The binder covers a surface of the plasmid maintenance system killer protein where the start of the chain lies alongside helices and loops. This surface offers small nonpolar patches, exposed backbone and several acidic side chains. The binder, a 64-residue minibinder, meets it with two helices.

Target sequence: MIQSFLDQATADLFAGKRTKANRHAVALWSVARRKLSALDAAVILGDLRSPPGNQLEPLKGDRKGQHSIRVNDQYRLCFVWTAEGPARVEFTDYHR

Starting binder sequence: MKKLKKFLYKILFSITRPFNRQARKELEEAMAAGDKEKAEKYYNKAKGYHAIMMVARMQIIKLD

In silico complex, binder last:
């Protein structure tokens, strides 16, 4: 289950709280919240490989040690996988 | 009532967490050993405890 969030905007999105900080993500709320729920439900990292549209991948460079799953072509959920689940969860604009 | 309800969910979470931790440890060891039957058993146990903790955590968040 999710251990922590990197920012309050991601935490509020998971809780279903609408704030000015997450206002631009309103159109993506249903998808983003489903993906956050999938993170929270994951028992092992491998659980996140399904569905394949998650595009679970390890991150490199400054984000080495992190993983991400896809929300859409522009946004991803980034996190650190710990022994107790995903930590430092961040809904962010990520371009490859 | 929100204060008492929040407190009860915190207790539920705290009681369940060590059982979840133990089941996840057993799962990790079974996967490393290639023991598929044991891995399935402890995955299901961990998933059950995990679900209880998820519900409790969500209620705590909503009651803040």
């Amino acid at each position: 289950m999710i251990q922590s969030f990197l920012d309050q905007a991601t935490a509020d999105l998971f809780a279903g709280k609408r704030t000015k900080a997450n206002r631009h993500a309103v159109a993506l709320w249903s998808v983003a919240r489903r993906k956050l729920s999938a993170l929270d439900a994951a028992v092992i990292l491998g659980d996140l490989r399904s569905p394949p549209g998650n595009q679970l991948e390890p991150l490199k460079g400054d984000r080495k040690g992190q993983h991400s799953i896809r929300v859409n072509d522009q946004y991803r959920l980034c996190f650190v996988w710990t022994a107790e689940g995903p930590a430092r969860v961040e809904f962010t604009d990520y371009h490859r | 009532m929100k204060k008492l309800k929040k407190f009860l969910y915190k207790i539920l979470f705290s009681i369940t967490r060590p059982f979840n931790r133990q089941a996840r440890k057993e799962l990790e060891e079974a996967m490393a050993a290639g023991d598929k039957e044991k891995a399935e058993k402890y995955y299901n146990k961990a998933k059950g405890y995990h679900a209880i903790m998820m519900v409790a955590r969500m209620q705590i968040i909503k009651l803040d």

Every structure and outcome here reflects what a structure prediction model makes of the interface, and none is a laboratory measurement. Each step makes changes to the binder and compares the result with the parent, the best design so far.

## Step 1: R57E+M58I

With R57E+M58I, both in helix 2, predicted binding is greatly reduced. In the parent, R57 lies against target M1 and hydrogen-bonds to the backbone of target I2, while M58 rests on target F14. The variant cannot be placed reliably. Glutamate reverses the charge and cannot donate that hydrogen bond, and branched isoleucine may fit less well than flexible methionine, so either change could be responsible.

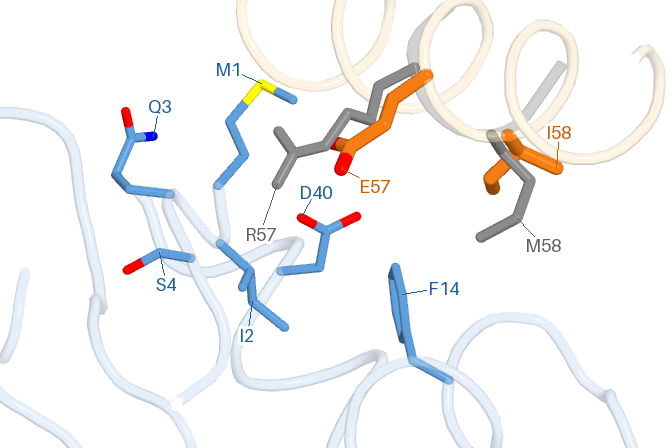
R57E+M58I overlaid on the parent's pose near target M1, I2, F14 and D40, with old side chains in gray, new ones in orange and target residues in blue. Dashes in these pictures mark polar contacts in a single prediction; the discussion ignores those that don't recur across predictions.

## Step 2: F13V+K47D

F13V+K47D is expected to reduce affinity sharply. The parent's F13, in helix 1, covers target M1, and its K47, in helix 2, leans on target V43. No dependable arrangement emerges for the variant. Both replacements are shorter and may fall short of these nonpolar partners, and aspartate also brings negative charge toward an acidic surface.

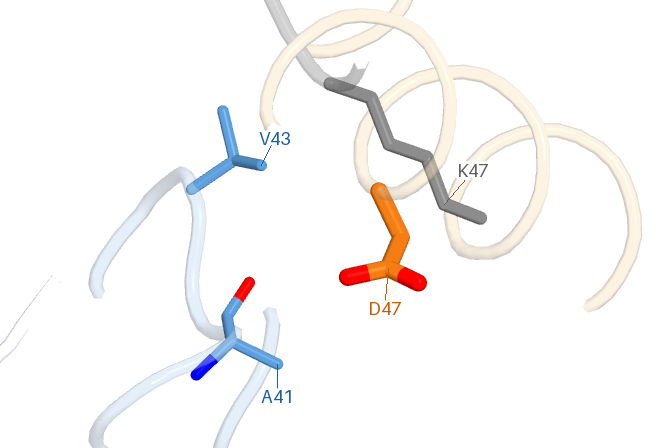
The binder's K47D beside target A41 and V43.

## Step 3: R17M+R57A

The R17M+R57A variant scores far below the parent. It gives up the salt bridge from R17, in helix 1, to target E84, along with the side chain that reaches target M1 and I2. Its position on the target is uncertain. The result again suggests that R57 matters, although two arginines disappear together.

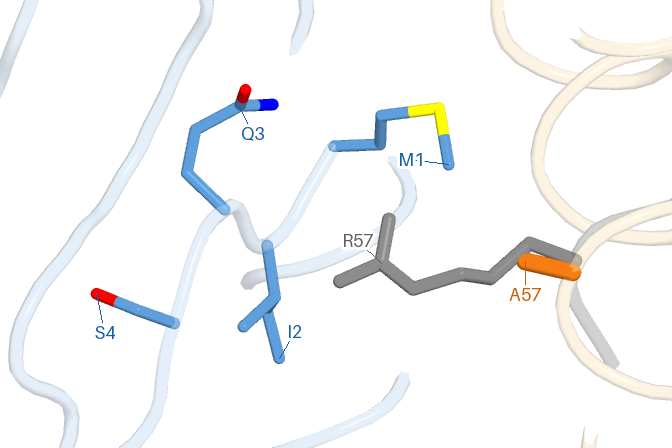
R57A superimposed on the parent's pose, with target M1, I2, Q3 and S4.

## Step 4: R21Y+H50F

After R21Y+H50F, predicted affinity decreases steeply. The parent's R21, in helix 1, pairs with target E84. Its H50, in helix 2, sits among target M1, A41 and V43 and hydrogen-bonds to the backbone of target D40. Phenylalanine keeps a ring but cannot make that bond, and tyrosine lacks the charge for a salt bridge. Either loss might explain why the model finds no convincing placement.

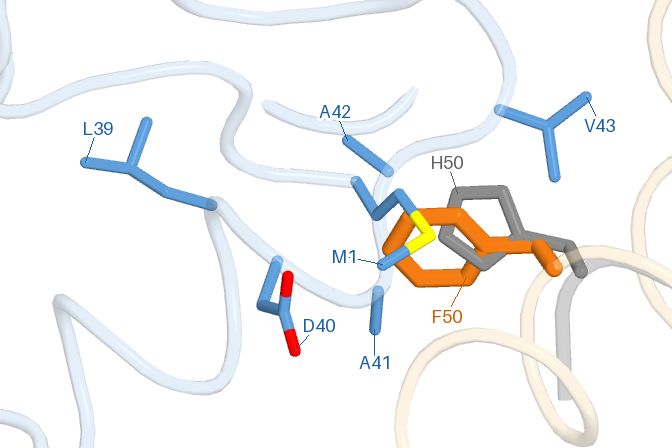
H50F overlaid on the parent's pose among target M1, D40, A41 and V43.

## Step 5: L27E+M31H

L27E+M31H, in helix 1, is expected to give a much weaker binder. The parent's L27 only grazes target V43 and I44, and its M31 just reaches I44. Such light contacts do not explain so large an effect, and the variant's geometry is unresolved. One possibility is that glutamate is costly beside this nonpolar patch.

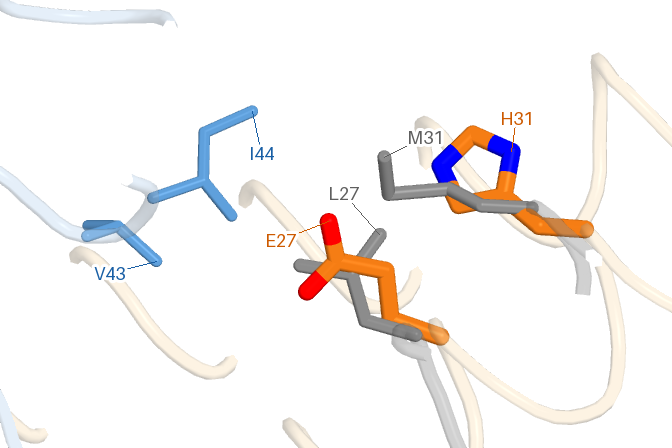
L27E+M31H laid onto the parent's pose next to target V43 and I44.

## Step 6: M54A+M58K

With M54A+M58K, predicted binding is reduced. In the parent's helix 2, M54 lies across target M1, D40 and A41, and M58 meets target F14. The new contacts cannot be read with confidence. Alanine removes nonpolar bulk and lysine puts a charge where methionine meets an aromatic ring, but this step cannot separate the two effects.

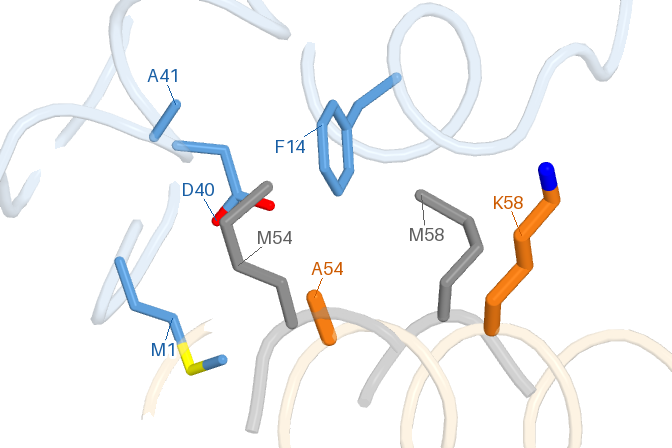
M54A+M58K with target M1, F14, D40 and A41.

## Step 7: K45E+H50Q

K45E+H50Q is expected to enhance affinity. Binder position 45, in helix 2, makes no lasting contact with the target as either residue. At position 50, histidine's hydrogen bond to the backbone of target D40 gives way to glutamine's bonds to the backbone of target M1, D40, A41 and A42, and contact with M1 is kept.

A flexible amide can both donate and accept hydrogen bonds, which plausibly suits this cluster of exposed peptide groups better than a rigid ring. An indirect contribution from K45E remains possible. Both changes are carried forward in the new parent.

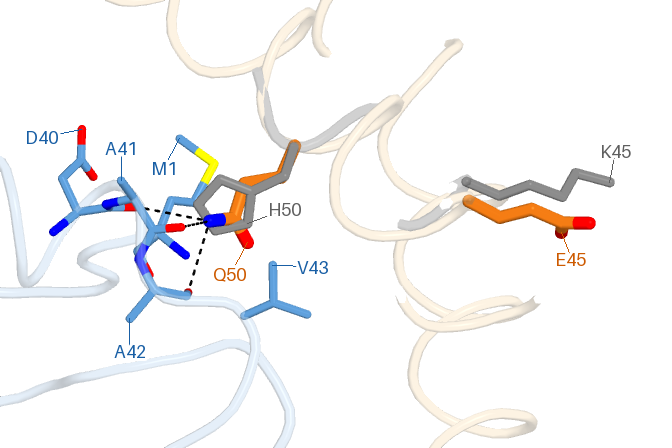
K45E+H50Q with target M1, D40, A41, A42 and V43.

## Step 8: R21Y+K47M

R21Y+K47M scores far below the new parent. Binder R21 both touches target E84 and pairs with its charge, while K47 lies along target V43. The variant has no trustworthy pose. Methionine could in principle replace the nonpolar stem of lysine, so the loss of positive charge near an acidic surface is a reasonable suspect.

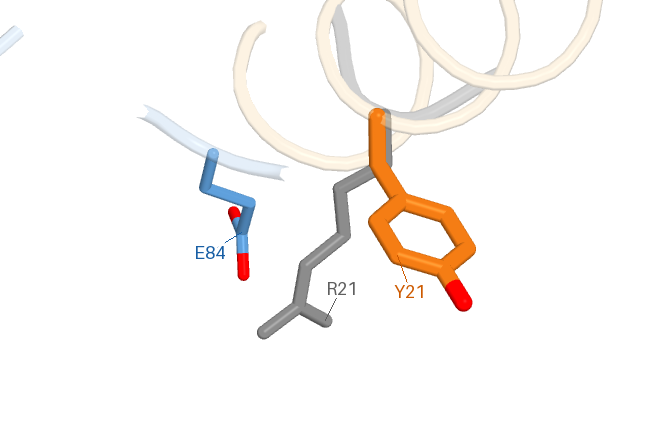
R21Y superimposed on the parent's pose beside target E84.

## Step 9: M31E+M54A

M31E+M54A leaves predicted binding essentially unchanged. Binder position 31 skims target I44 as either residue. A54 retains only faint contact with target M1 and D40, while binder A46 comes to rest on target V43. The bulk of M54 seems dispensable here, which casts suspicion on L27E in step 5 and M58K in step 6, though those steps have a different parent. Neither change is kept.

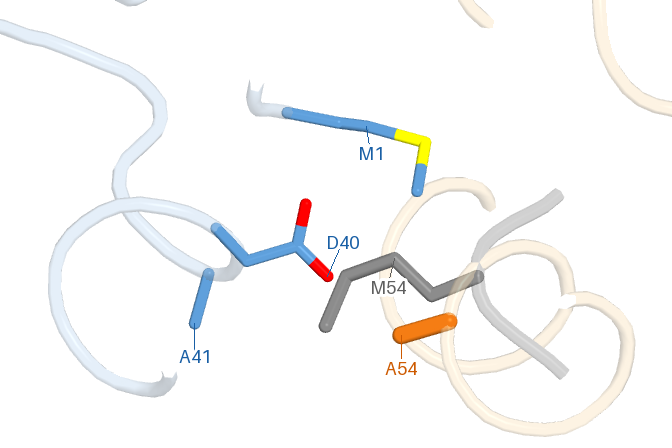
M54A facing target M1, D40 and A41.

## Step 10: Q50N+M54S

The Q50N+M54S variant scores about level with the parent. The shorter amide of N50 still bonds to the backbone of target M1 and D40, but no longer to A41 and A42. Serine trades methionine's packing for a hydrogen bond to target D40, and binder R24, in helix 1, shifts a backbone bond from target A83 to A42. Gains and losses may balance, and the parent stays.

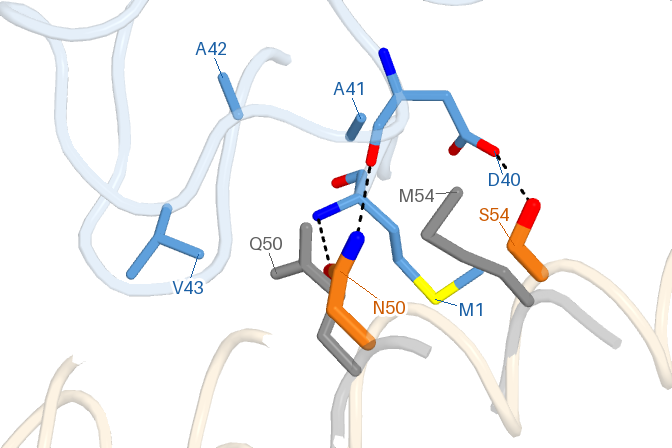
Q50N+M54S near target M1, D40, A41 and A42.

## Step 11: Y43R+M54A

With Y43R+M54A, predicted affinity decreases. The binder's Y43, in helix 2, spreads over target V43, I44 and D47 and hydrogen-bonds to that aspartate. Arginine forms a salt bridge there but loses the packing, and A54 hardly reaches target M1. Binder K47 and Q50 also lose contacts, although R17 and R24 gain some. Since M54A is tolerated in step 9, the missing aromatic ring is the likelier cause.

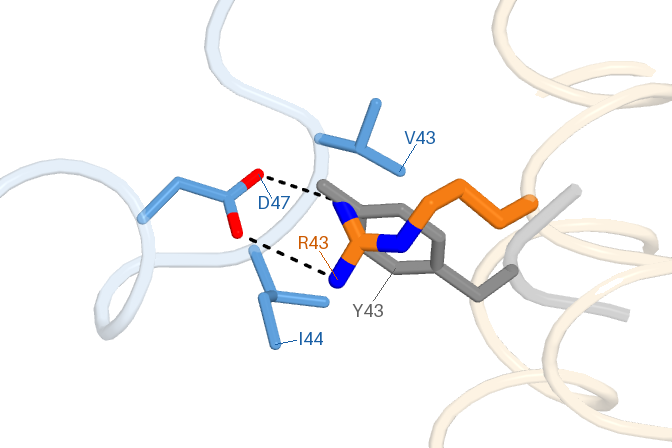
The binder's Y43R with target V43, I44 and D47.

## Step 12: R17K+M54A

After R17K+M54A, predicted binding is about the same. Lysine preserves the charge of R17 but only brushes target E84, and A54 again makes little contact. Binder R24 and A46 settle against target V43, while Q50 loses its bond to target M1. The salt bridge at position 17 appears expendable in this setting, perhaps because other contacts compensate. The parent is retained.

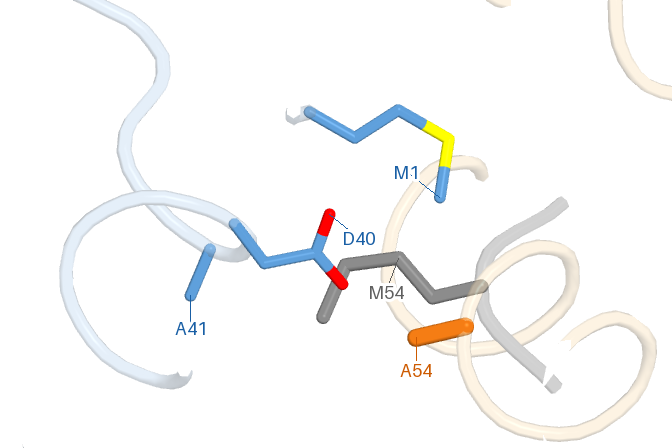
M54A beside target M1, D40 and A41.

## Step 13: Q50N+D64N

With Q50N+D64N, predicted binding is improved. N50 bonds to the backbone of target M1 and D40, a narrower set of partners than glutamine has, and position 64, at the binder's tail, has no persistent contact before or after. Binder R24 releases the backbone of target A83, bonds to that of A42 and E84, and lies against V43. Binder M54 loses touch with target M1.

The shorter amide may let the helices seat in a way that favors R24. However, Q50N brings no net gain alongside M54S in step 10, and D64N removes a negative charge, so the credit cannot be assigned. Both changes pass into the new parent.

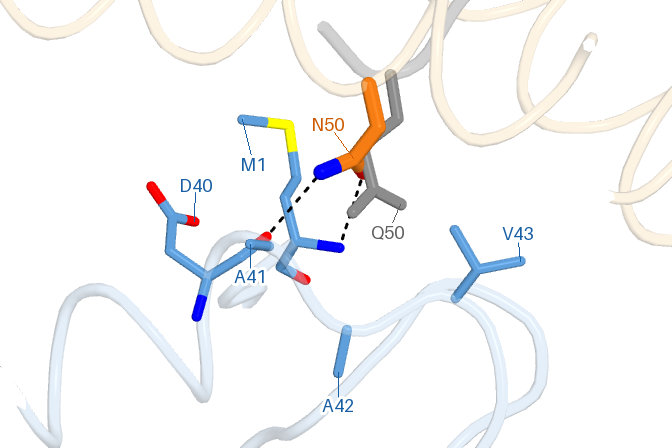
Q50N among target M1, D40, A41, A42 and V43.

## Step 14: R24D+M54H

R24D+M54H is expected to reduce affinity greatly. The parent's R24 spans two target loops, bonding to the backbone of A42, V43 and E84. Aspartate, short and unable to donate to backbone carbonyls, makes only glancing contact. H54 hydrogen-bonds to target D40, but binder N50 exchanges target M1 for A41, and binder R17 and A46 lose contacts with target Q3 and V43, respectively. Loss of the arginine's network probably dominates.

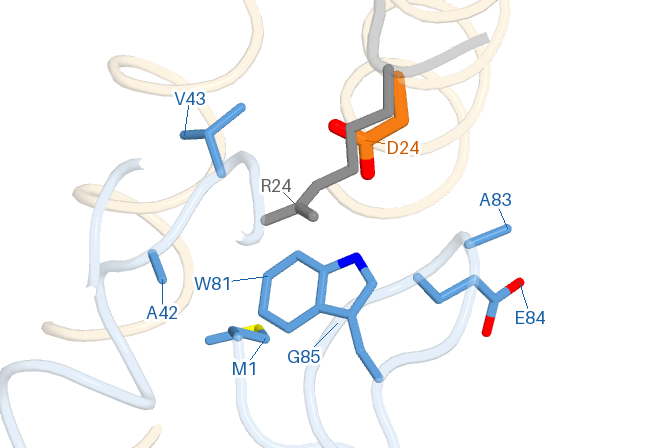
R24D with target A42, V43, A83 and E84.

## Step 15: R21Y+R24H

R21Y+R24H scores far below the parent. Both new rings touch target E84, and H24 also meets target A83, but the salt bridge of R21 and the backbone bonds of R24 are gone. Binder R17 loses its salt bridge too, and N50 its bond to target M1. Simple contact with this loop seems a poor substitute for arginine's charge and hydrogen bonds.

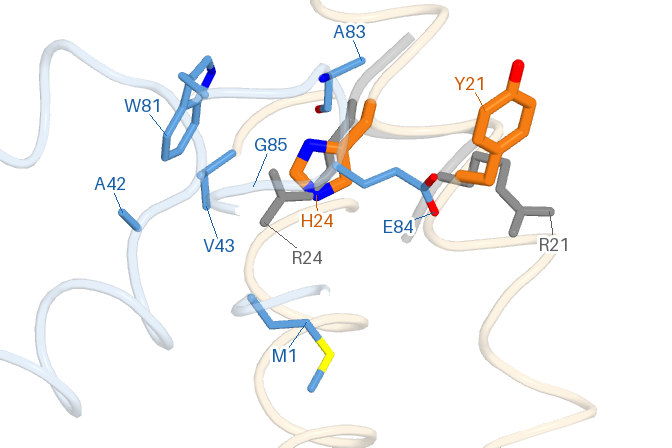
R21Y+R24H near target A42, V43, A83 and E84.

## Step 16: L27K+I61V

With L27K+I61V, predicted affinity falls a long way. The parent's L27 rests on target I44, and lysine touches both V43 and I44, bringing a charge to that patch as binder R24 loses its bond to target V43. Near the end of helix 2, I61 covers target F14 and A15, whereas the smaller valine reaches only A15. Either disturbance could account for the result.

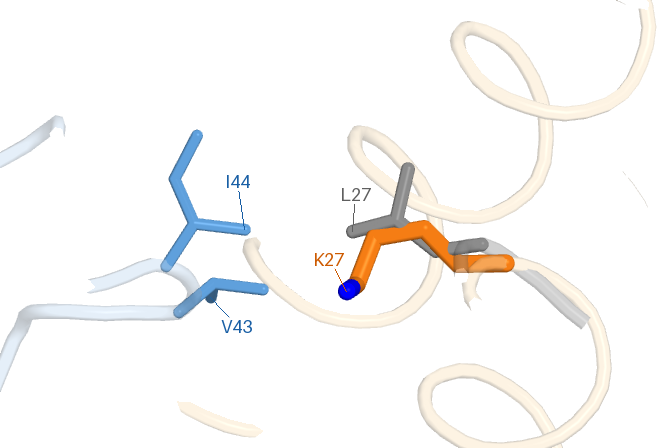
L27K against target V43 and I44.

## Step 17: M54N+R57M

The M54N+R57M variant is expected to be a much weaker binder. In this parent, R57 lies against target M1 and F14, bonds to the I2 backbone and forms a salt bridge with D40. Methionine merely skims the start of the target chain. N54 hydrogen-bonds to target D40, and binder M58 and I61 gain nonpolar contacts, but binder Y43, K47 and N50 lose others. This pattern suggests that helix 2 shifts without the arginine to anchor it.

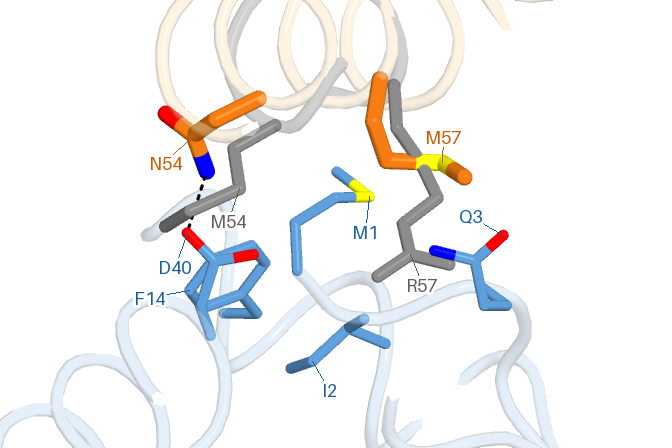
M54N+R57M near target M1, I2, F14 and D40, with the parent laid onto the variant's pose.

## Step 18: L27W+I61V

L27W+I61V strongly reduces predicted binding. Tryptophan keeps leucine's contact with target I44, but V61 loses target F14 and scarcely meets A15, and binder A46 leaves target V43. The change shared with step 16 is I61V, which points to a need for isoleucine's extra reach. Lysine and tryptophan may also each be unsuitable at position 27.

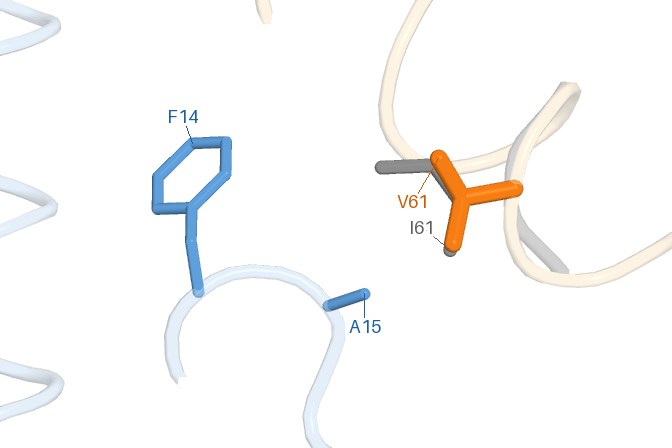
I61V beside target F14 and A15.

## What the target wants

The best design comes from step 13. It differs from the start by K45E+H50N+D64N, and its predicted binding is greatly improved, with a confidently modelled interface.

Final binder sequence: MKKLKKFLYKILFSITRPFNRQARKELEEAMAAGDKEKAEKYYNEAKGYNAIMMVARMQIIKLN

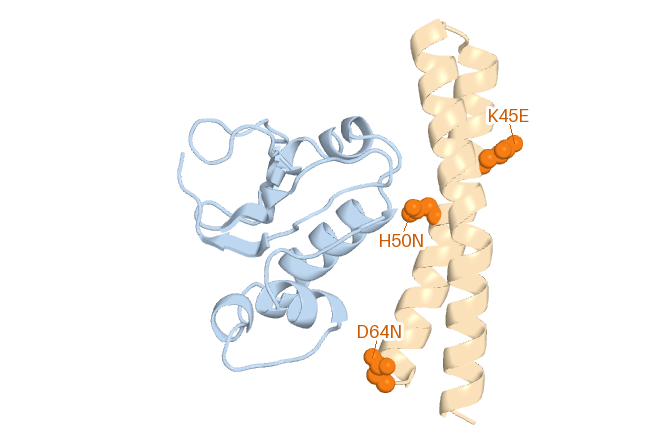
The final complex, with the target in pale blue, the binder in pale orange and side chains that differ from the start as orange spheres.

The predictions favor a binder that hydrogen-bonds to the target's exposed backbone and complements its acidic side chains. At binder position 50, this means an amide facing target M1 and D40. They also favor arginine at 24 to span the target's loops, at 57 to link target I2 and D40, and at 21 to pair with target E84.

Around these polar anchors, the preferred design keeps fitted nonpolar contacts: binder F13 and M53 on target M1, binder L27, Y43, A46 and the stem of K47 on the patch formed by target V43 and I44, and binder M58 and I61 around target F14. Binder positions 31 and 54 appear more forgiving, and 17 can accept lysine.

The predictions disfavor acidic residues at binder positions 24, 27, 47 and 57, aromatic replacements for the arginines, loss of the ring at 43 and a shorter side chain at 61. Because every change is tested alongside another, each of these single-position preferences remains an inference.